Interviewer: The most distinctive residue of this site is a tryptophan on a strand of the target's sheet, with a histidine-proline-tyrosine loop close by. The target is a bacterial SnoaL-like domain-containing protein, and the binder is a 94-residue minibinder. Here are the two starting sequences.
Target: MTATSEWLDGYLTAWRTKDADDIRAIFTDDAEYLFHPYDAEPLRGIDAIIASWQEPEPAEPVVDFEVLIEDDRLGIVRGRTEYPGHATYLNLWEVHLAGDGRARRFVEWYMTVPDDDDAAVAAGATGGDVTS
Starting binder: SSNEEAEDFLEFLEEVIEELKEEVEDGEISFEEAKRIFNEQAPEFFEEFVREMGTDEAIFTMDFFYAVQNSPSIEEVEQFLDQFRAFIDEEDER

Predicted complex (target, then binder):
Amino acid sequence: MTATSEWLDGYLTAWRTKDADDIRAIFTDDAEYLFHPYDAEPLRGIDAIIASWQEPEPAEPVVDFEVLIEDDRLGIVRGRTEYPGHATYLNLWEVHLAGDGRARRFVEWYMTVPDDDDAAVAAGATGGDVTS
Amino acid sequence: SSNEEAEDFLEFLEEVIEELKEEVEDGEISFEEAKRIFNEQAPEFFEEFVREMGTDEAIFTMDFFYAVQNSPSIEEVEQFLDQFRAFIDEEDER
Repeated sequence: MTATSEWLDGYLTAWRTKDADDIRAIFTDDAEYLFHPYDAEPLRGIDAIIASWQEPEPAEPVVDFEVLIEDDRLGIVRGRTEYPGHATYLNLWEVHLAGDGRARRFVEWYMTVPDDDDAAVAAGATGGDVTS
Repeated sequence: SSNEEAEDFLEFLEEVIEELKEEVEDGEISFEEAKRIFNEQAPEFFEEFVREMGTDEAIFTMDFFYAVQNSPSIEEVEQFLDQFRAFIDEEDER
């Protein structure tokens, strides 16, 4: 078990629980949280991160994440986040670890994948003959 | 990490971007559609190669993906690709 993979396990736990103590376990008190590279308005500090994470999500996500590569100070994580009935995202993360294993800086990149559930529903109904 | 693997990935990206550029120039797809096609495939391409690259190359690749995602034109995409090439060439000298 590597430092980044232990961090990722903690991240996924905190994501599921949204518990403030679980979130504190994976981010430093002064952590920066960037929603994309070069984010001009990052979340700064643990209180801002907790508040953001405790906002409602559109659905309970189905997730699949793994560490791609890492060194002593940095891990690169890839993932997929599916919100049923909404959207599926592909994710790449920079995880900049402090010496205690918490992230002091976290940078996301993500993109939206076309909704396969909408495509499957459309394919299951003959063109426009189904009305709700 | 292998500079040869980063070079192979870069050559692959150059090829994909050139194919998409030709489709845009031929009027088969819009530039925005070309970006969408690239971005849908980019994480899979990245995963195929990244395990043989270093973390610095991986960060630069993520920066490149974000730059493509937000680029207004194929010319700007090609400028970012030139920067990636320059980065890889510097790493080869170390």
How does the binder meet that tryptophan?

Designer: The tryptophan is the target's W109. The binder's third helix brings F65, Y66 and Q69 to it, and Y66 also reaches H36 and P37 in the target's loop. The second helix lies over the greasy part of the sheet, where F46 covers the target's L68, I76 and L92. Charged binder residues work around that patch: E47 pairs with the target's R78, and R51 with its E66. Every structure here is predicted, and the verdicts on binding are computed from those predictions, not measured.

Interviewer: The first round combines N39→H, E47→S and D63→K. What do the old residues do?

Designer: On the second helix, N39 packs against the target's M111, while E47 rests on L68 and forms a salt bridge with R78. On the third, D63 hydrogen-bonds to the target's Y38, though it sits near the like-charged E94. The triple mutant ranks worse, so the working design stays as it is. The model can't place the mutant reliably, so there are no new contacts to read. Losing the negative charge that faces R78 may contribute, but three mutations at once leave the blame shared.

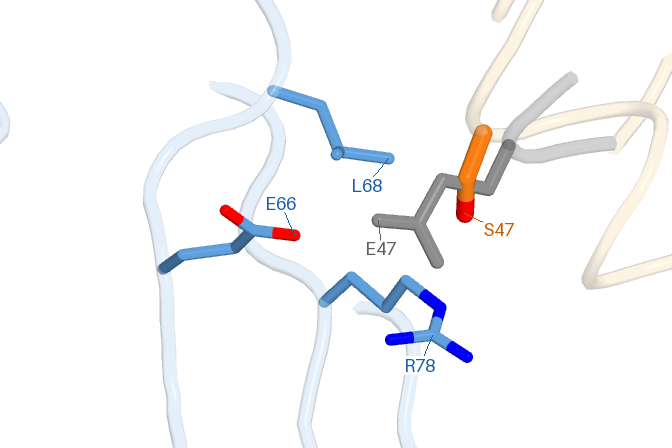
E47→S on the binder, old side chain gray and new one orange, near the target's E66, L68 and R78 in blue. Only one of the repeated predictions is pictured each time, with dashes for its possible hydrogen bonds; the text counts only contacts that most of the models share.

Interviewer: Next, E47→V alone. It swaps the charge for a small greasy side chain.

Designer: The glutamate has both the greasy contact with the target's L68 and the salt bridge with R78. Computed binding goes down, and E47 stays. The valine keeps L68 but has nothing to offer R78's charge, which is the likely cost. Nearby, F46 loses L68 and I76 and P43 loses L90, while I59 gains I76.

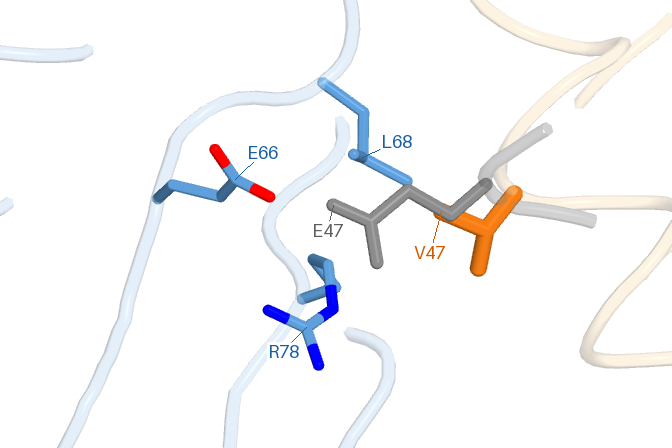
E47→V on the binder, beside the target's E66, L68 and R78.

Interviewer: Now E40→D, E47→W and D63→A together.

Designer: E40 packs on the target's P114, E47 holds L68 and R78, and D63 bonds to Y38. The combination is predicted to diminish binding by a wide margin, and it is dropped. No dependable pose comes out of the modelling. Tryptophan and alanine both remove a charge that had a polar partner on the target, which may be part of the trouble, but the round can't separate the three.

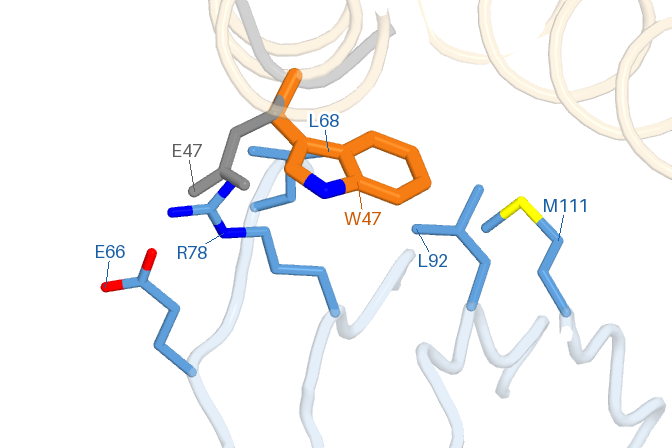
E47→W on the binder, with the target's E66, L68, R78, L92 and M111.

Interviewer: D56→S is next, at the start of the third helix. Does D56 touch the target?

Designer: Not steadily. Even so, the mutation is expected to reduce affinity, and the aspartate stays. The serine version has no trustworthy pose, and the contacts don't explain the drop.

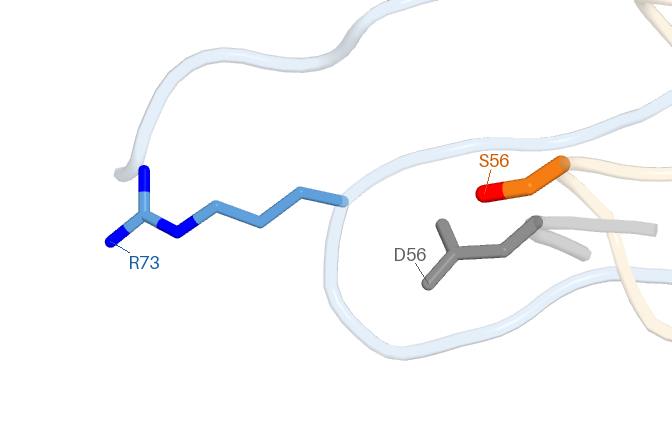
D56→S on the binder, with the target's R73 nearby.

Interviewer: The following round joins R36→K, E47→P and R51→E, all on the second helix.

Designer: R36 only grazes the target's P114 at this stage. E47 has its L68 contact and R78 salt bridge, and R51 makes a salt bridge with E66. The triple ranks worse, and the working design is unchanged. Its pose is too uncertain to interpret. Proline tends to break helices, so E47→P is a plausible culprit, but R51→E also sets an acid against the target's acidic E66, and neither was tested alone.

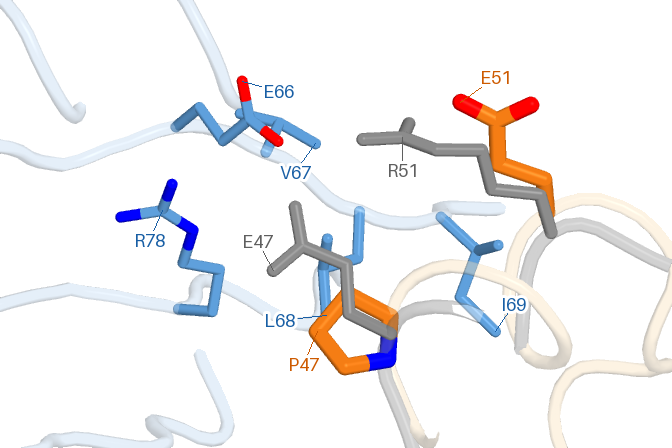
E47→P and R51→E on the binder, laid onto the earlier design's pose, near the target's E66, V67, L68, I69 and R78.

Interviewer: Then Y66→I, right at the tryptophan.

Designer: Y66 packs on the target's H36, P37 and W109, and it hydrogen-bonds to H36. Computed binding goes down sharply, so the tyrosine is kept. The isoleucine leaves no confident arrangement to inspect. It is greasy but has neither an aromatic ring nor a polar group, so it probably can't replace what the tyrosine does here.

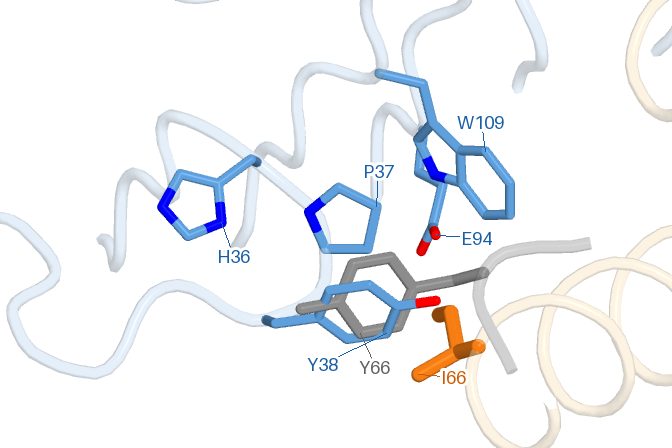
Y66→I on the binder, facing the target's H36, P37, Y38, E94 and W109.

Interviewer: Another triple: F46→L, E47→P and D63→M.

Designer: F46 covers the target's L68, I76 and L92. E47 and D63 have their polar partners, R78 and Y38. The triple is predicted to diminish binding strongly, and nothing is carried forward. Again the predicted complex is unreliable. A proline inside the helix is a reasonable suspect, but the round says little about F46→L by itself.

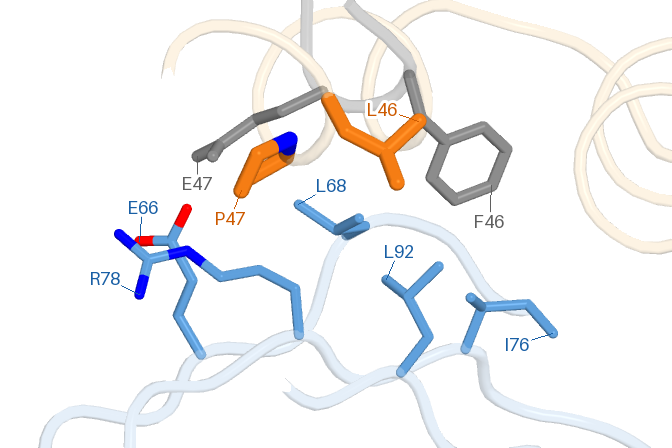
F46→L and E47→P on the binder, laid onto the earlier design's pose, with the target's E66, L68, I76, R78 and L92.

Interviewer: T55→I comes next, near the start of the third helix.

Designer: The threonine packs on the target's I69, E70, D71 and L74 and hydrogen-bonds to D71. The isoleucine ranks better despite giving up that bond, and it joins the working design. It packs on E70 and L74, R36 now reaches P114, and A58 lets go of I76. A greasier side chain beside L74 may suit this spot, though the contact list alone doesn't make the gain obvious.

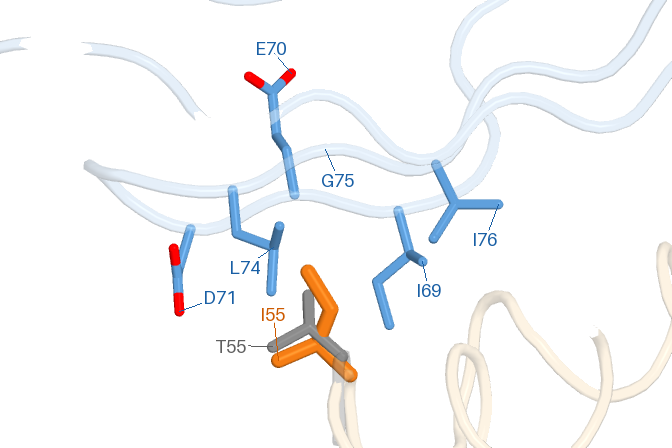
T55→I on the binder, beside the target's I69, E70, D71, L74, G75 and I76.

Interviewer: With I55 in place, the next mutation is Y66→W, one aromatic for another.

Designer: The tyrosine still packs on the target's H36, P37 and W109 and bonds to H36. In this setting, tryptophan is expected to reduce affinity, and Y66 stays. The new ring meets the same three residues but has no hydrogen bond to H36, which may account for the loss. I55 picks up a contact with G75.

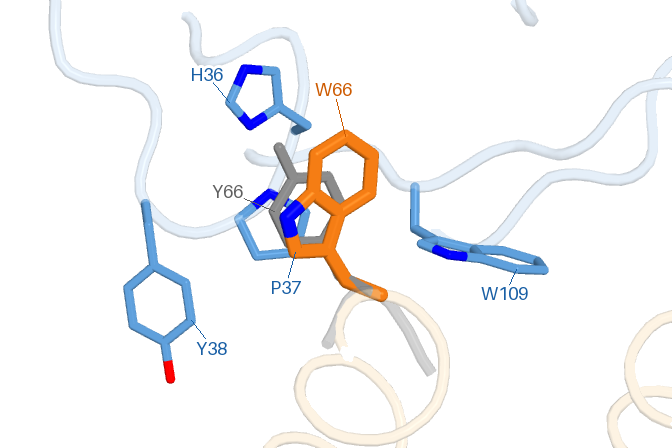
Y66→W on the binder, against the target's H36, P37, Y38 and W109.

Interviewer: D63→E keeps the charge and adds one carbon. How does that go?

Designer: D63 hydrogen-bonds to the target's Y38 and packs on it, with E94's like charge close by. The longer acid ranks far worse, so the aspartate is retained. The model gives no clear pose for it. Since the charge is the same, length is the likely problem in this tight spot.

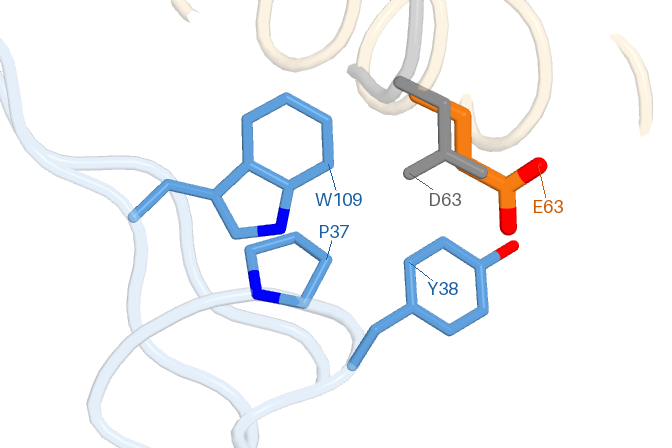
D63→E on the binder, near the target's P37, Y38 and W109.

Interviewer: Now P43→F, in the middle of the second helix.

Designer: In the working design, P43 packs only on the target's W109. Phenylalanine is predicted to boost binding, and it is carried forward. F43 spreads over R78, L90, N91, L92 and W109. M62 shifts too, gaining V107 and W109 and losing I76. A large aromatic side chain probably fills this greasy stretch better than a small proline.

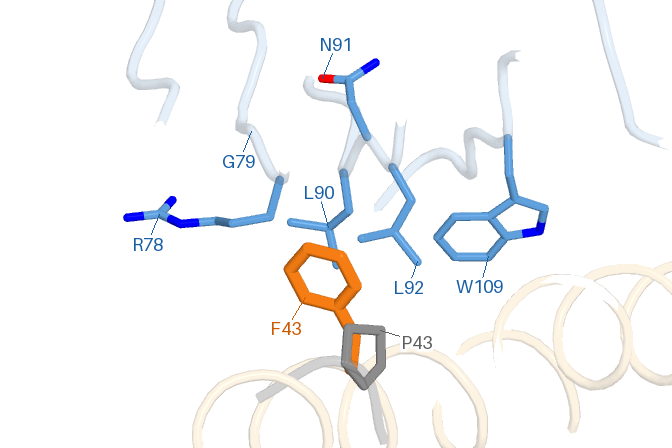
P43→F on the binder, over the target's R78, G79, L90, N91, L92 and W109.

Interviewer: The next round combines A34→M, F46→L and Y66→W on that design.

Designer: A34 has no steady contact. F46 packs on the target's L68 and L92, and Y66 lies on H36, P37, Y38 and W109 with its bond to H36. Computed binding goes up, and all three become part of the working design. L46 keeps L68 and L92, while M34 still touches nothing steadily. W66 packs on H36, P37 and W109, and its side chain now bonds to P37's backbone. That new bond may help, but the gain belongs to the trio: Y66→W lost when tried alone on an earlier design.

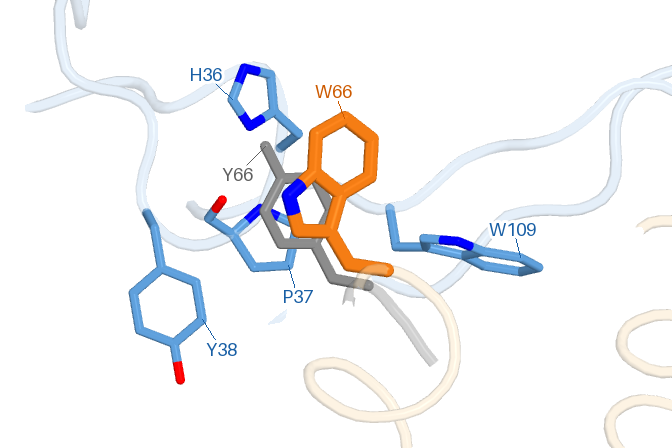
Y66→W on the binder, beside the target's H36, P37, Y38 and W109.

Interviewer: N39→Q lengthens a polar side chain by one carbon.

Designer: N39 packs on the target's M111. The glutamine ranks worse, and N39 stays. It touches M111 too, but Q69 loses its own contact there, while F43 gains N91. The extra length may crowd the neighborhood of M111.

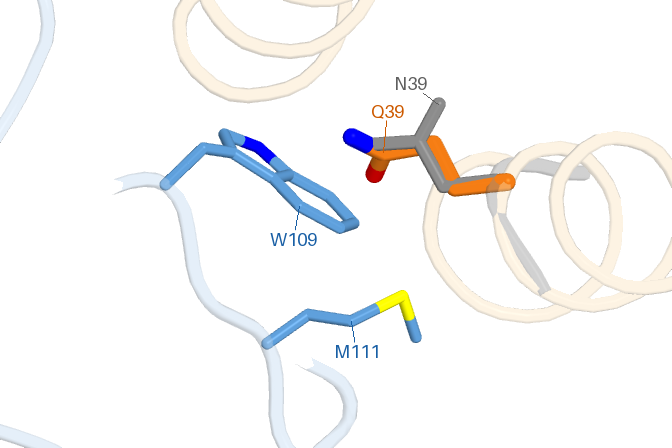
N39→Q on the binder, near the target's W109 and M111.

Interviewer: G54→N sits in the loop between the two helices.

Designer: G54 only brushes the target's I69. The mutation is predicted to diminish binding heavily, so the glycine remains. Asparagine brushes I69 in the same way, and M62 even gains W109, so the contacts don't account for the fall. A side chain where there was none may simply not suit the loop.

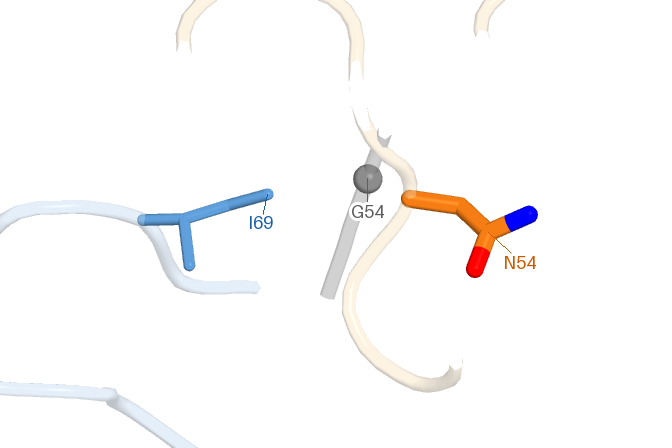
G54→N on the binder, with the target's I69.

Interviewer: E47→V is back, on the current design.

Designer: E47 now packs on the target's L68 and sits near the like-charged E66, with no salt bridge to R78 listed. Even so, valine is expected to reduce affinity greatly, and E47 is kept. The valine packs on L68 and R78. I37 loses P114 and Q69 loses M111, yet these small shifts hardly explain so large a drop.

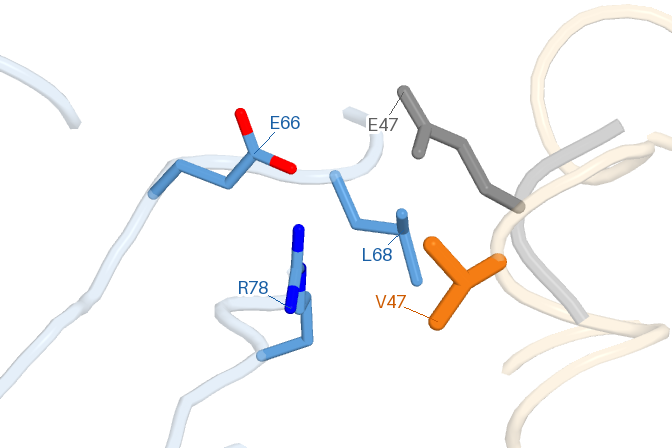
E47→V on the binder, in the current setting of the target's E66, L68 and R78.

Interviewer: Then R36→Q, E47→V and G54→N together.

Designer: R36 is well engaged by now: it packs on the target's M111 and P114, bonds to T112 and to V113's backbone, and forms a salt bridge with D118. E47 rests on L68, and G54 grazes I69. Computed binding goes down by a large step, and the triple is rejected. Q36 keeps M111 and P114 and bonds to T112's backbone, but being uncharged it can't pair with D118. V47 touches only R78, and N54 still grazes I69. Both E47→V and G54→N already lose badly alone, so R36→Q can't be judged here.

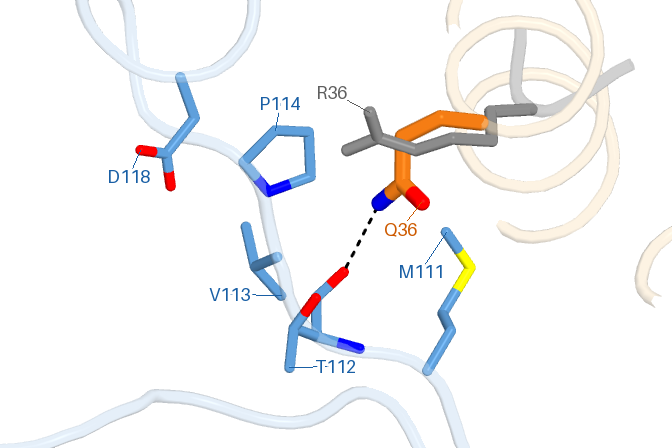
R36→Q on the binder, with the target's M111, T112, V113, P114 and D118.

Interviewer: I37→D puts a charge where a greasy side chain was.

Designer: I37 packs on the target's P114. The mutation ranks about level with the working design, so it isn't adopted. D37 has no steady contact, which suggests the greasy touch on P114 matters little to the prediction.

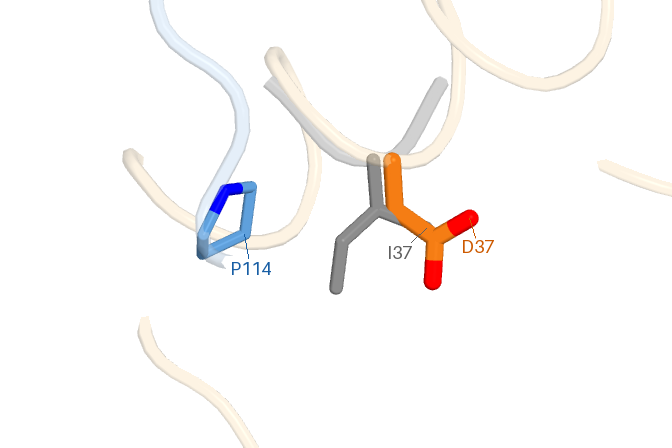
I37→D on the binder, near the target's P114.

Interviewer: And I55→T, which restores the original threonine?

Designer: I55 packs on the target's I69, E70, L74 and I76. Predicted binding is essentially unchanged, and I55 stays. The threonine recovers its bond to D71 but loses I76, and F43 trades L92 for N91. One polar bond and some greasy contact may roughly balance.

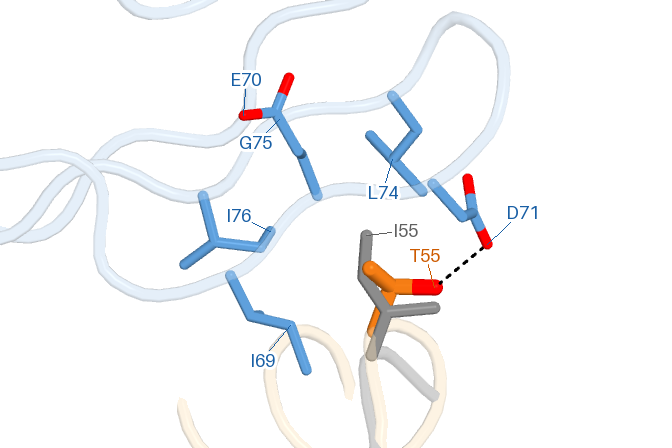
I55→T on the binder, with the target's I69, E70, D71, L74, G75 and I76.

Interviewer: So which design ends up best?

Designer: The one carrying T55→I, P43→F, A34→M, F46→L and Y66→W. It is predicted to bind far better than the start.
Final binder: SSNEEAEDFLEFLEEVIEELKEEVEDGEISFEEMKRIFNEQAFEFLEEFVREMGIDEAIFTMDFFWAVQNSPSIEEVEQFLDQFRAFIDEEDER

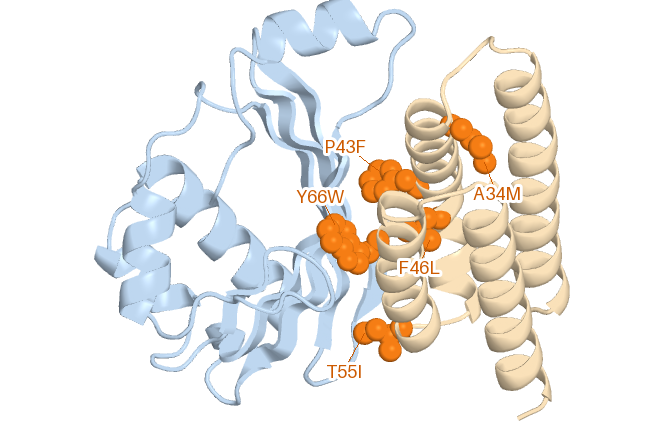
The whole final complex, target pale blue and binder pale orange, with the side chains that differ from the start as orange spheres.

Interviewer: What does this target want from a binder?

Designer: The predictions favor a broad aromatic at position 43, across the target's L90, L92 and W109. They favor an aromatic at 66 against H36, P37 and W109: isoleucine fails badly, while the choice between tyrosine and tryptophan depends on the rest of the design. Position 46 needs a greasy side chain for L68 and L92. Leucine serves in the final design, though it was never tested alone.

Polar positions are less forgiving. Aspartate at 63 suits Y38, and even glutamate is too much there. Glutamate at 47 beats valine in two settings, and serine, tryptophan and proline appear only in losing combinations. Asparagine at 39 is preferred to glutamine beside M111. Arginine at 36 looks useful near D118, but its replacements were only tried in company.

Some positions matter without clear contacts: G54 and D56 are best left alone. Others are tolerant: 55 accepts isoleucine or threonine in the final design, and 37 accepts aspartate. The things to avoid are losing the aromatic at 66, lengthening the acid at 63, and stripping the charge from 47.